# Computed sequence changes in a nanobody against a TfoX/Sxy family protein

The target is a TfoX/Sxy family protein from Eubacteriales, possibly one domain of a longer chain. The binder is a nanobody of 113 residues. Both are numbered sequentially along the chains shown, not by an antibody scheme.

Target sequence: MASSAEYVQFVCEQMRGAGEVTCRKMFGDYCLYCNGKVLGLVCDDVVYLKPTPTVQQRLPDAPRLPPYQGARPQVVLEELEDTDFLTQLIGDMWTELPFPKPKKAKRDAK

Starting nanobody sequence: QVQLQESGGGLVQAGGSLRLSCAASGNISSIKIMGWYRQAPGKEREFVAAIHRSGRLLYADSVKGRFTISRDNAKNTVYLQMNSLKPEDTAVYYCASILRSYWGQGTQVTVSS

Computed backbone of the complex, before any changes:
């Protein structure tokens, strides 16, 4: 019933209060962005956030799990309905994240 | 409203093998990932292995190549085959479900040198 694309759209919508939240499909998973920074991943309909100090402090009981083999454990985000909480969490964790390396000319995929 | 029951722990010599089982019951339809964590005295609980509903497998670097996670969907049971055991593997092993974070009560694994 629910597809990965449908779930990912819902995830992005729930986080919209924090800024321009987008999801890009990459290698069968989705990379989750806010205002140009990577927040984490959506893999197999599970949301993983980078374990910044803010995320770890505010979600101390959340499971830690690698999103894929070889990755370091990240924080599984289980609650997606409290949009005020998400807005504050994402906004604050954002200050702890780097901008990604600049990308050169977009690919010929439009 | 999910119960997880581990079994198969015990005492084993270094180099030996054990197989842990985790049976899930109750309202299990929301579980997307079943996994194993372990905790040694005085240490934080750490990830060991997980299996996604899709069949995707994950292992901590410290156990990869020695441990194998598998699933019997008919029995709603997940297994952890632990080979080439080391004293460092001594811990309480916990079964966990993810996206409705339920935990079993744990099973002790002791590896003697």
């Amino acid at each position: 019933m629910a597809s990965s694309a449908e779930y990912v759209q819902f995830v992005c919508e729930q986080m919209r209060g924090a800024g321009e939240v987008t999801c890009r499909k990459m290698f069968g998973d989705y990379c989750l962005y806010c205002n140009g920074k990577v927040l984490g991943l959506v893999c197999d309909d599970v949301v993983y956030l980078k374990p910044t100090p803010t995320v770890q402090q505010r979600l101390p009981d959340a499971p830690r799990l690698p999103p894929y083999q070889g990755a370091r454990p990240q924080v599984v985000l289980e609650e997606l309905e409290d949009t005020d909480f998400l807005t504050q969490l994402i906004g604050d964790m954002w200050t702890e994240l780097p901008f990604p390396k600049p990308k050169k000319a977009k690919r010929d995929a439009k | 409203q999910v119960q997880l029951q581990e079994s198969g722990g015990g005492l084993v010599q270094a180099g030996g093998s054990l197989r842990l089982s985790c049976a899930a019951s109750g309202n299990i339809s929301s579980i997307k990932i079943m996994g194993w964590y372990r905790q040694a005295p005085g240490k934080e609980r750490e990830f060991v292995a997980a299996i996604h509903r899709s069949g995707r497998l994950l292992y901590a670097d410290s156990v990869k190549g020695r441990f194998t996670i598998s699933r019997d969907n008919a029995k709603n049971t997940v297994y952890l085959q632990m080979n080439s055991l080391k004293p460092e593997d001594t811990a309480v092993y916990y079964c966990a479900s993810i996206l409705r974070s339920y935990w079993g009560q744990g099973t002790q694994v002791t590896v003697s040198s």

The nanobody sits mainly on target loops containing D44 and D45, the stretch P63 to Q69, and V76 and E78, with strand residues V46 and Y48 nearby. This surface mixes acidic side chains with greasy ones.

In the starting model, CDR1 places K32 by D45 and V46, and I33 on L65. In CDR2, H52 and R56 reach D44, L58 lies against Y68 and Q69, and the backbone of Y59 hydrogen-bonds to Q69. In CDR3, I98 covers P63 and V76, L99 meets V46 and E78, and S101 meets P63 and E78. Framework residues Y37, F47 and K64 add contacts to the R64-to-Q69 stretch.

Nothing here was measured: the structures are computed, and each change in binding reflects how a structure prediction model rated that variant's interface. Each round altered the best design so far, the current lead.

## 1. S101G

Mutation S101->G, in CDR3, was disfavored by the calculation, so the starting design remained the current lead. S101 had rested against P63 and hydrogen-bonded to E78. G101 kept only a marginal contact with E78. The likely reason is simple: glycine has no side chain with which to replace either interaction.

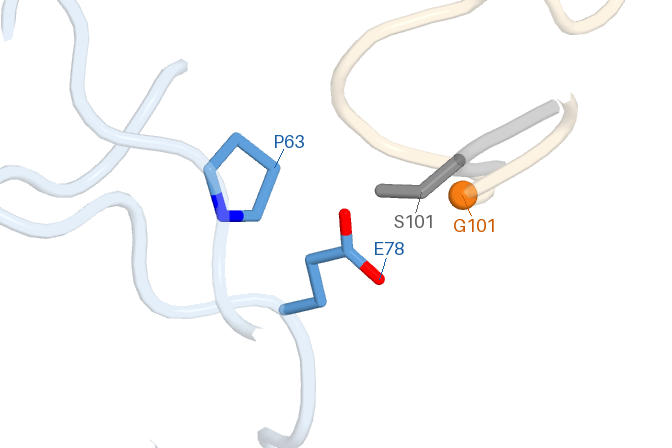
S101->G in CDR3 near target residues P63 and E78, with the old side chain in gray, the new one in orange and the target in blue. Only one of the repeated predictions is pictured each time, with dashes for its possible hydrogen bonds; some don't hold up in repeat predictions, and the text doesn't count them.

## 2. H52F and L58I

This round paired H52->F with L58->I, both in CDR2. The calculation neither favored nor disfavored the pair, and the current lead stayed as it was. F52 still lay against D44 but lost the side-chain hydrogen bond to that residue's backbone. I58 kept Y68, exchanged Q69 for P66, and remained a greasy residue on a largely greasy patch. L99 also lost its contact with E78. These gains and losses may roughly cancel, though the pair cannot show how each mutation acted alone.

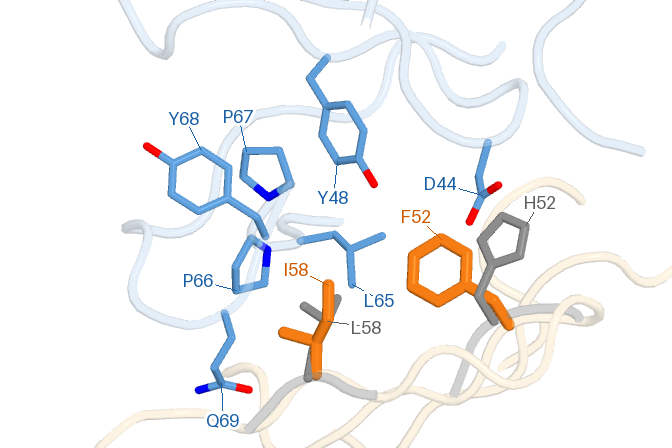
H52->F and L58->I in CDR2, with target residues including D44, Y48, P66 and Y68.

## 3. I33V and L58I

I33->V in CDR1 was combined with L58->I in CDR2. The calculation favored the pair, and both mutations were carried into a new current lead. V33 still packed against L65 with a slightly smaller side chain. I58 touched P66 and Y68, where L58 had touched Y68 and Q69. An aliphatic side chain plausibly suits both places, but this round does not reveal which mutation mattered more.

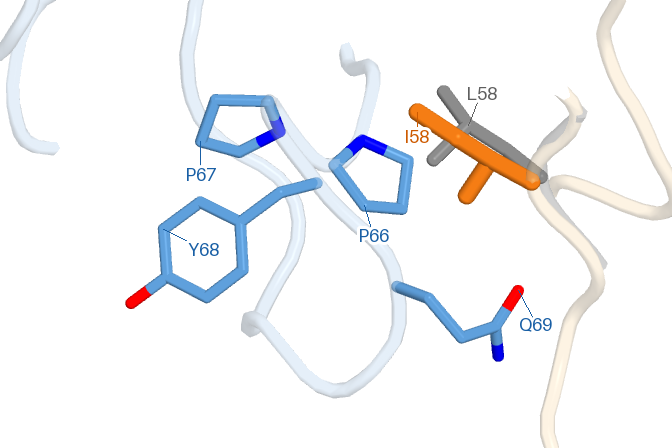
L58->I in CDR2 beside target residues P66, P67, Y68 and Q69.

## 4. Y59P and L99Q

Y59->P in CDR2 and L99->Q in CDR3 were tried together and were strongly disfavored by the calculation; neither was kept. Before the change, the backbone of Y59 hydrogen-bonded to Q69, and L99 packed against E78. Afterward the model gave no dependable placement for the binder, leaving no new contacts to interpret. Proline restricts the backbone, which may be a poor fit at a position that bonds through its backbone, but the share owed to L99->Q is unknown.

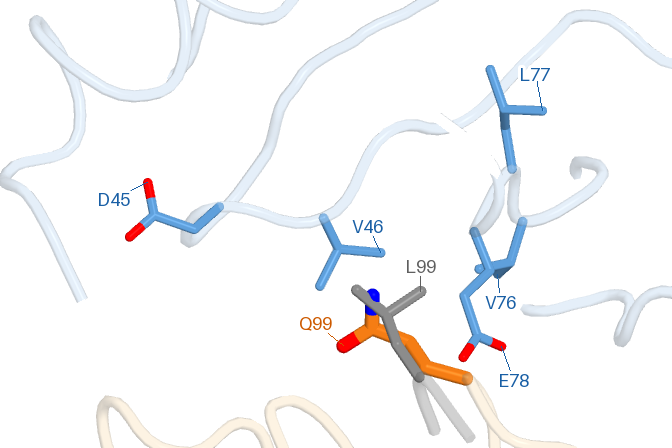
L99->Q in CDR3, shown with target residues including D45, V46, V76 and E78.

## 5. I98T

Tested alone, I98->T in CDR3 was disfavored by the calculation, and the current lead did not change. I98 had covered both P63 and V76; T98 held on to V76 only. Threonine is smaller and more polar than isoleucine, so it probably fills this greasy spot less well.

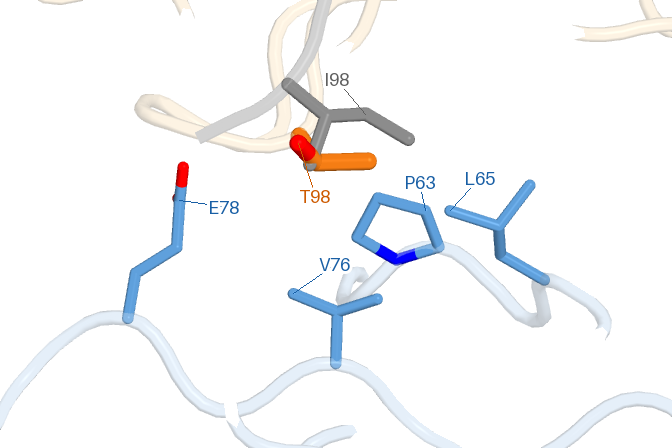
I98->T in CDR3 near target residues P63, L65, V76 and E78.

## 6. H52Q and S101G

H52->Q in CDR2 joined S101->G in CDR3. The calculation disfavored the combination, and the current lead was retained. Q52 preserved both contacts of H52, packing on D44 and hydrogen-bonding to Y48. G101, however, lost the packing on P63 and the hydrogen bonds to E78, leaving only a slight touch there. R56 also lost its salt bridge with D44 and its bond to the backbone of P67, while I98 gained L65. Loss of the serine side chain is a plausible contributor, in line with S101->G alone in round 1.

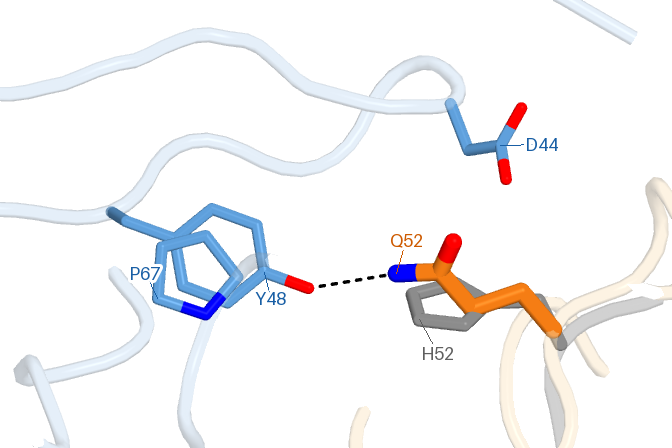
H52->Q in CDR2 with target residues D44, Y48 and P67.

## 7. A50T and S54R

Two CDR2 mutations, A50->T and S54->R, were disfavored by the calculation as a pair, so the current lead stood. T50 packed on L65, which A50 had scarcely reached. R54 gave up the hydrogen bond from S54 to D44, but formed a salt bridge with D45 and a hydrogen bond to S4. Elsewhere, V33 lost L65 and S101 lost P63, while Y37 and I98 gained L65. The contacts do not clearly explain the result: a new salt bridge did not ensure a better prediction.

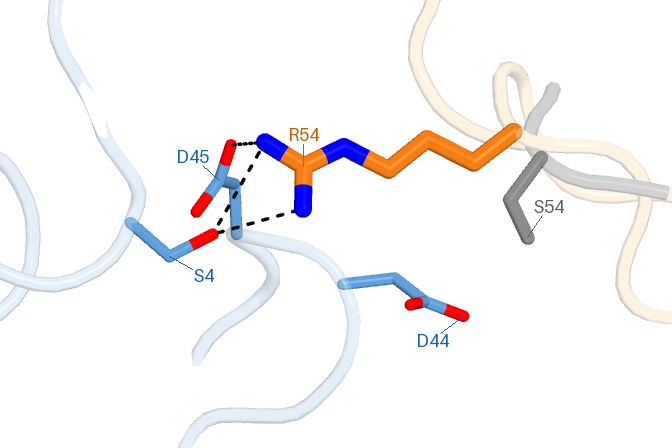
S54->R in CDR2 with target residues S4, D44 and D45.

## 8. K32Y and R53G

K32->Y in CDR1 and R53->G in CDR2 were made together. The calculation strongly disfavored them, and neither went forward. K32 had hydrogen-bonded to the backbone of D45 and packed on D45 and V46, whereas R53 had no lasting target contact. The variant had no reliably placed interface to compare. Removing lysine's positive charge beside acidic D45 may have hurt, although the effect of R53->G was not separated.

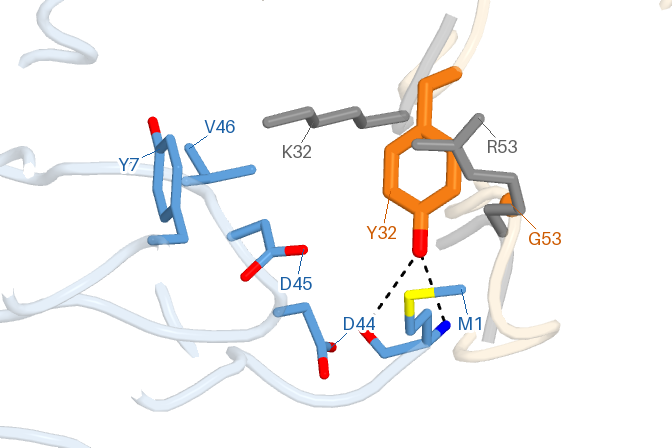
K32->Y and R53->G, with target residues including Y7, D44, D45 and V46.

## 9. L99G

L99->G in CDR3, made alone, was favored by the calculation and became part of the current lead. L99 had packed on E78; G99 instead formed a hydrogen bond to E78 through its backbone. I98 gained L65, while R56 lost its salt bridge with D29 and R100 lost a backbone hydrogen bond to E78. A leucine side chain gains little from an acidic neighbor, and the small glycine may let the loop's backbone come close enough to bond instead.

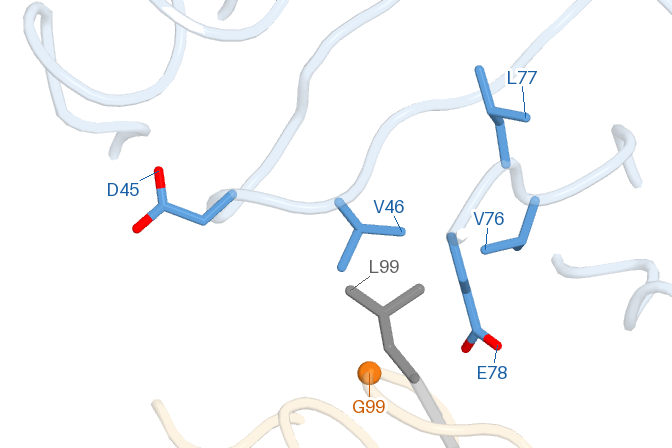
L99->G in CDR3 around target residues D45, V46, V76, L77 and E78.

## 10. I58D

I58->D in CDR2 was strongly disfavored by the calculation, and the current lead kept I58. That isoleucine had packed on P66, Y68 and Q69; D58 only grazed all three. The backbone bond from Y59 to Q69, the salt bridge from R56 to D44 and the packing of K32 on V46 also disappeared, although R56 gained a bond to the backbone of P66. A charged side chain is likely a poor replacement for a greasy one on this patch.

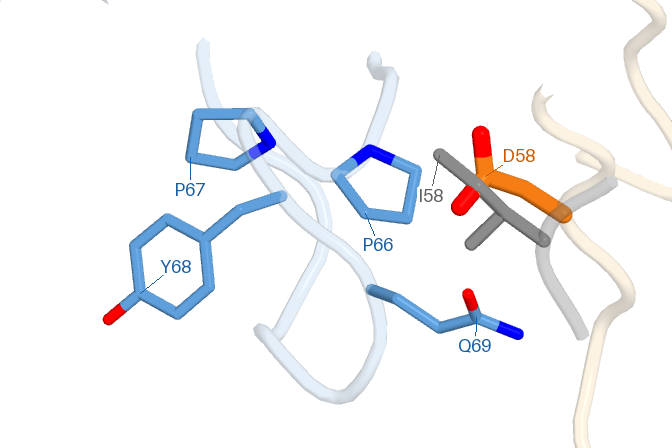
I58->D in CDR2 against target residues P66, P67, Y68 and Q69.

## 11. S97F and S101L

S97->F and S101->L, both in CDR3, were favored together by the calculation, and both entered the new current lead. Neither S97 nor F97 made a steady target contact. L101 kept the packing on P63 and the backbone hydrogen bond to E78, but lost the bond made by the serine side chain. S54 gained a hydrogen bond to D44, R100 gained one through its backbone to E78, and I98 lost L65. Leucine's greasy bulk may suit P63, but the contribution of F97 remains unresolved.

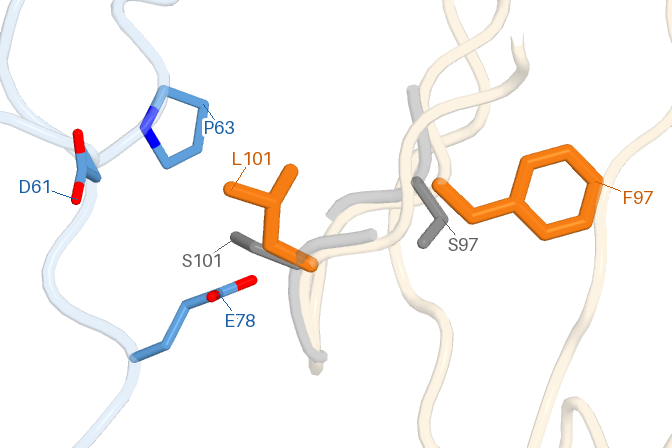
S97->F and S101->L in CDR3 near target residues D61, P63 and E78.

## 12. I58Q and R100N

I58->Q in CDR2 and R100->N in CDR3 were strongly disfavored as a pair by the calculation, leaving the current lead intact. Q58 hydrogen-bonded to the backbone of P66 and stayed on Y68, but no longer packed on P66 or Q69. N100 preserved the backbone bond to E78. S54 lost D44 and K64 lost Q69, while W103 gained P63. The polar side chain at 58 probably gave up useful greasy contact, although R100->N may also have contributed.

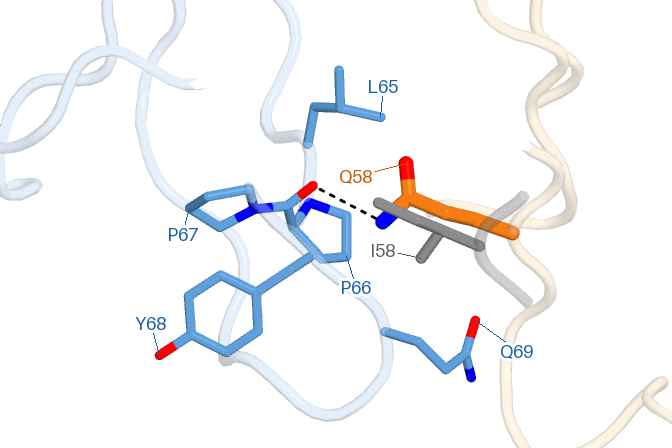
I58->Q in CDR2 with target residues L65, P66, P67, Y68 and Q69.

## 13. K32G and Y59H

K32->G in CDR1 accompanied Y59->H in CDR2. The calculation strongly disfavored this pair, and neither mutation was adopted. K32 had hydrogen-bonded to Y7 and the backbone of D45 while packing on D45 and V46; G32 had no steady target contact. H59 retained the backbone bond to Q69. New contacts from R53 to D45 and from I98 to L65 and V76 did not rescue the prediction. The missing lysine side chain is the clearest loss, but an effect of Y59->H cannot be excluded.

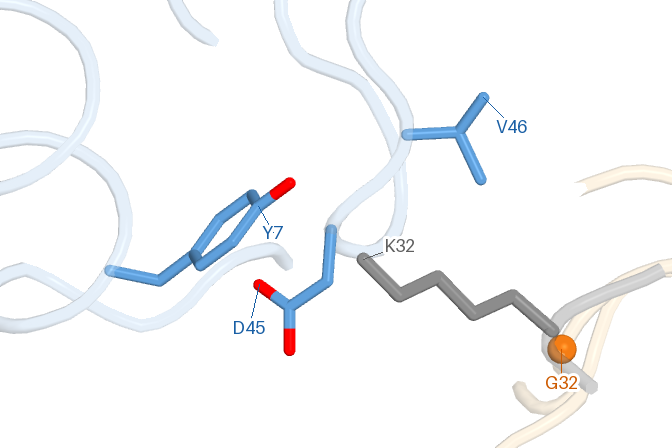
K32->G in CDR1 with target residues Y7, D45 and V46.

## 14. Y59H and L101N

Y59->H in CDR2 was next paired with L101->N in CDR3, a combination the calculation strongly disfavored. The current lead was unchanged. H59 again kept the backbone bond to Q69. L101 had packed on P63 and bonded to E78 through its backbone, whereas N101 only brushed D61 and E78. R100 lost its backbone bond to E78 as well. Polar asparagine seems a weak substitute for leucine beside P63, though Y59->H shares the uncertainty.

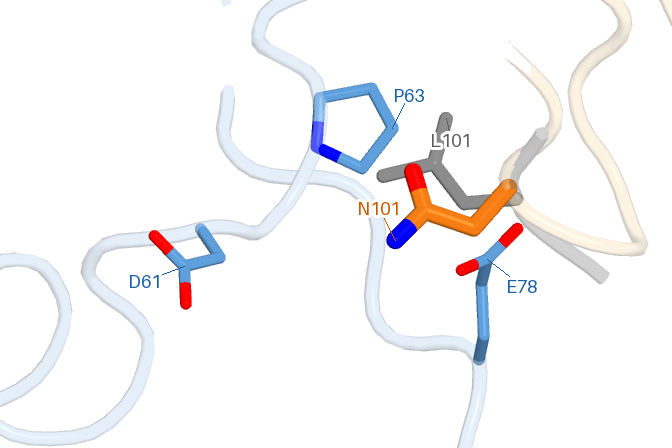
L101->N in CDR3 with target residues D61, P63 and E78.

## 15. S54L and Y59L

S54->L and Y59->L, both in CDR2, were strongly disfavored together by the calculation and were not carried forward. S54 had hydrogen-bonded to D44, and the backbone of Y59 to Q69. The model could not place the variant's interface with confidence, so the new contacts are unknown. Leucine cannot replace serine's side-chain hydrogen bond to D44, which may be part of the explanation.

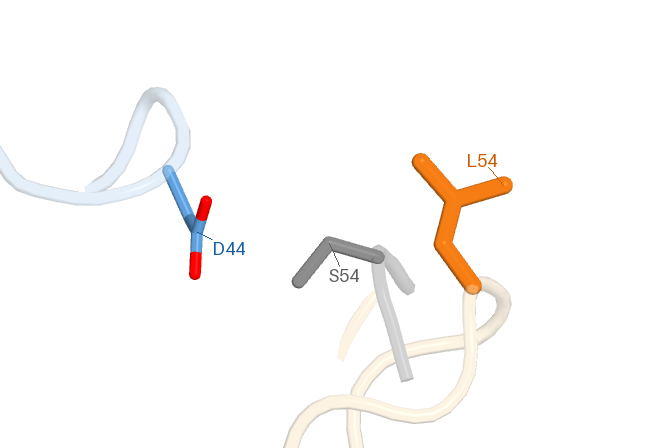
S54->L in CDR2 near target residue D44, with the variant laid onto the earlier design's pose.

## 16. V33I and H52F

V33->I in CDR1 restored the starting residue there, alongside H52->F in CDR2. The pair was disfavored by the calculation, and V33 and H52 stayed in the current lead. I33 kept L65 and added V46, while I58 also gained L65. F52 remained against D44 but lost the hydrogen bond from H52 to Y48. Losing that polar interaction may outweigh the added greasy contact, but the two mutations were not separated.

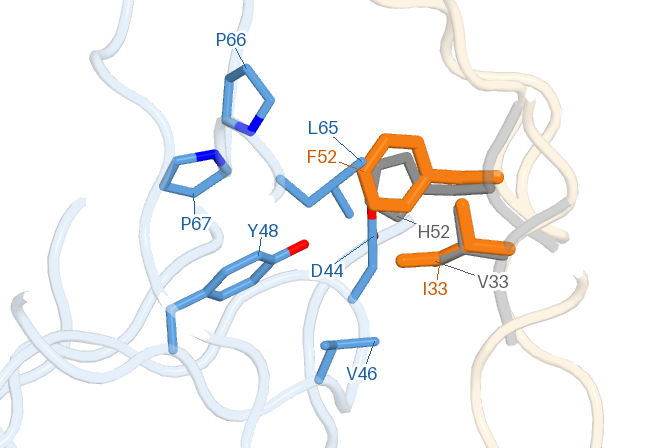
V33->I and H52->F with target residues including D44, V46, Y48 and L65.

## 17. K32F and V33F

Neighboring CDR1 mutations K32->F and V33->F were strongly disfavored together by the calculation, so the current lead kept both original residues. K32 had bonded to Y7 and the backbone of D45 and packed on D45 and V46; V33 had packed on L65. No trustworthy arrangement emerged for the variant. Phenylalanine lacks lysine's charge and is much bulkier than valine, so either change could have contributed.

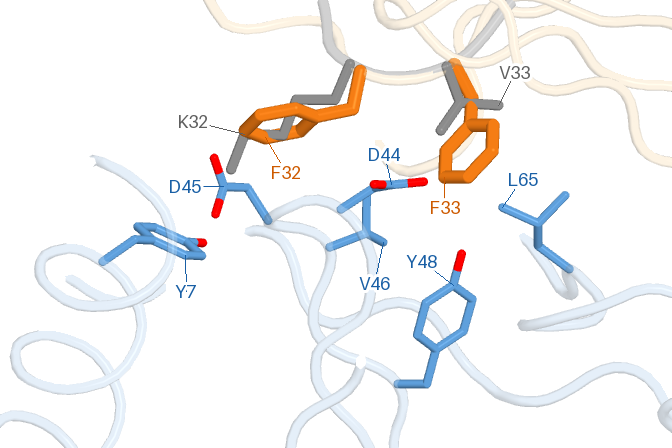
K32->F and V33->F in CDR1 near target residues including Y7, D45, V46 and L65, with the variant laid onto the earlier design's pose.

## 18. Y59N and I98L

Y59->N in CDR2 and I98->L in CDR3 formed a pair that the calculation disfavored, and the current lead was kept. N59 retained the backbone bond to Q69, and L98 held P63 while adding V76. Against that, K64 lost Q69 and R100 lost its backbone bond to E78. Those losses may matter, but the contacts do not show which mutation was responsible.

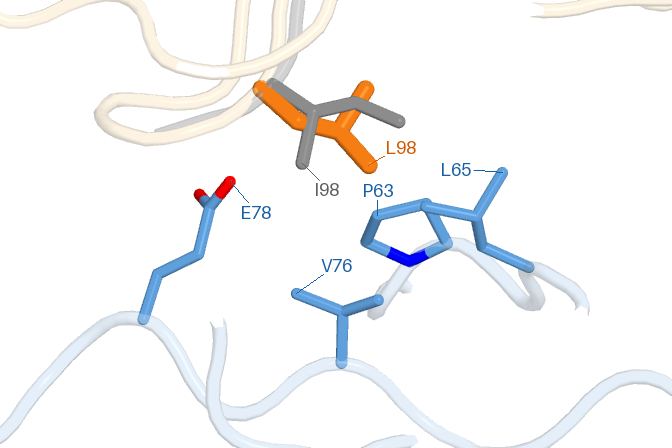
I98->L in CDR3 with target residues P63, L65, V76 and E78.

## The final design

The best design overall was the lead from round 11, carrying I33->V, L58->I, S97->F, L99->G and S101->L. The calculation strongly favored it over the starting nanobody, and its predicted interface is confident. Whether it binds in reality is unknown.

Final nanobody sequence: QVQLQESGGGLVQAGGSLRLSCAASGNISSIKVMGWYRQAPGKEREFVAAIHRSGRLIYADSVKGRFTISRDNAKNTVYLQMNSLKPEDTAVYYCAFIGRLYWGQGTQVTVSS

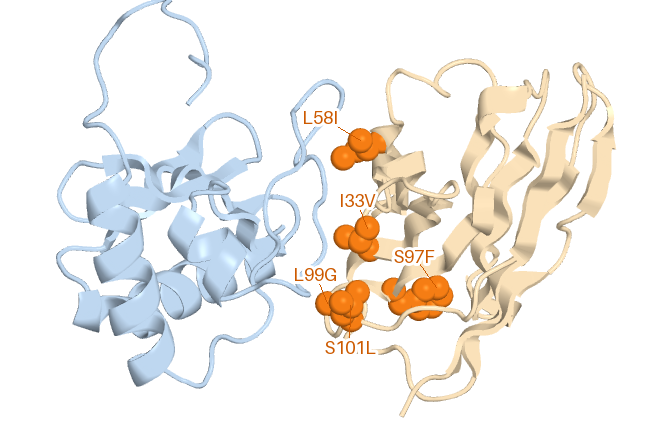
The whole final complex, with the target in pale blue, the binder in pale orange and the side chains that differ from the start as orange spheres.

## What this target wants from a binder

The predictions favor a positive side chain at 32, where lysine meets Y7, D45 and V46. Tyrosine, glycine and phenylalanine all fared much worse there, though always with a second mutation. Next to it, a modest aliphatic residue at 33 fits against L65; the preference for valine over isoleucine was never isolated.

Position 58 calls for a greasy, uncharged side chain against P66 and Y68. Isoleucine served well, aspartate alone was strongly disfavored, and glutamine also did badly in a pair. At 98, isoleucine is the safest choice beside P63: threonine alone was worse, and leucine was worse in company with Y59->N.

Near E78, glycine at 99 was favored on its own, with its backbone making the bond. At 101, the predictions favor a side chain that can rest on P63. Leucine did well alongside S97->F, glycine alone did not, and asparagine did poorly in a pair.

Y59 is best left alone. Every replacement came in a disfavored pair, even when the backbone bond to Q69 survived, so that bond alone does not account for the results. Keeping H52 and S54 near D44 is also reasonable, but the evidence is mixed with other mutations, and H52->F was neutral in one pair.

Above all, avoid placing charge on the P66 and Y68 patch, removing the lysine beside D45, or trimming away the side chain that covers P63.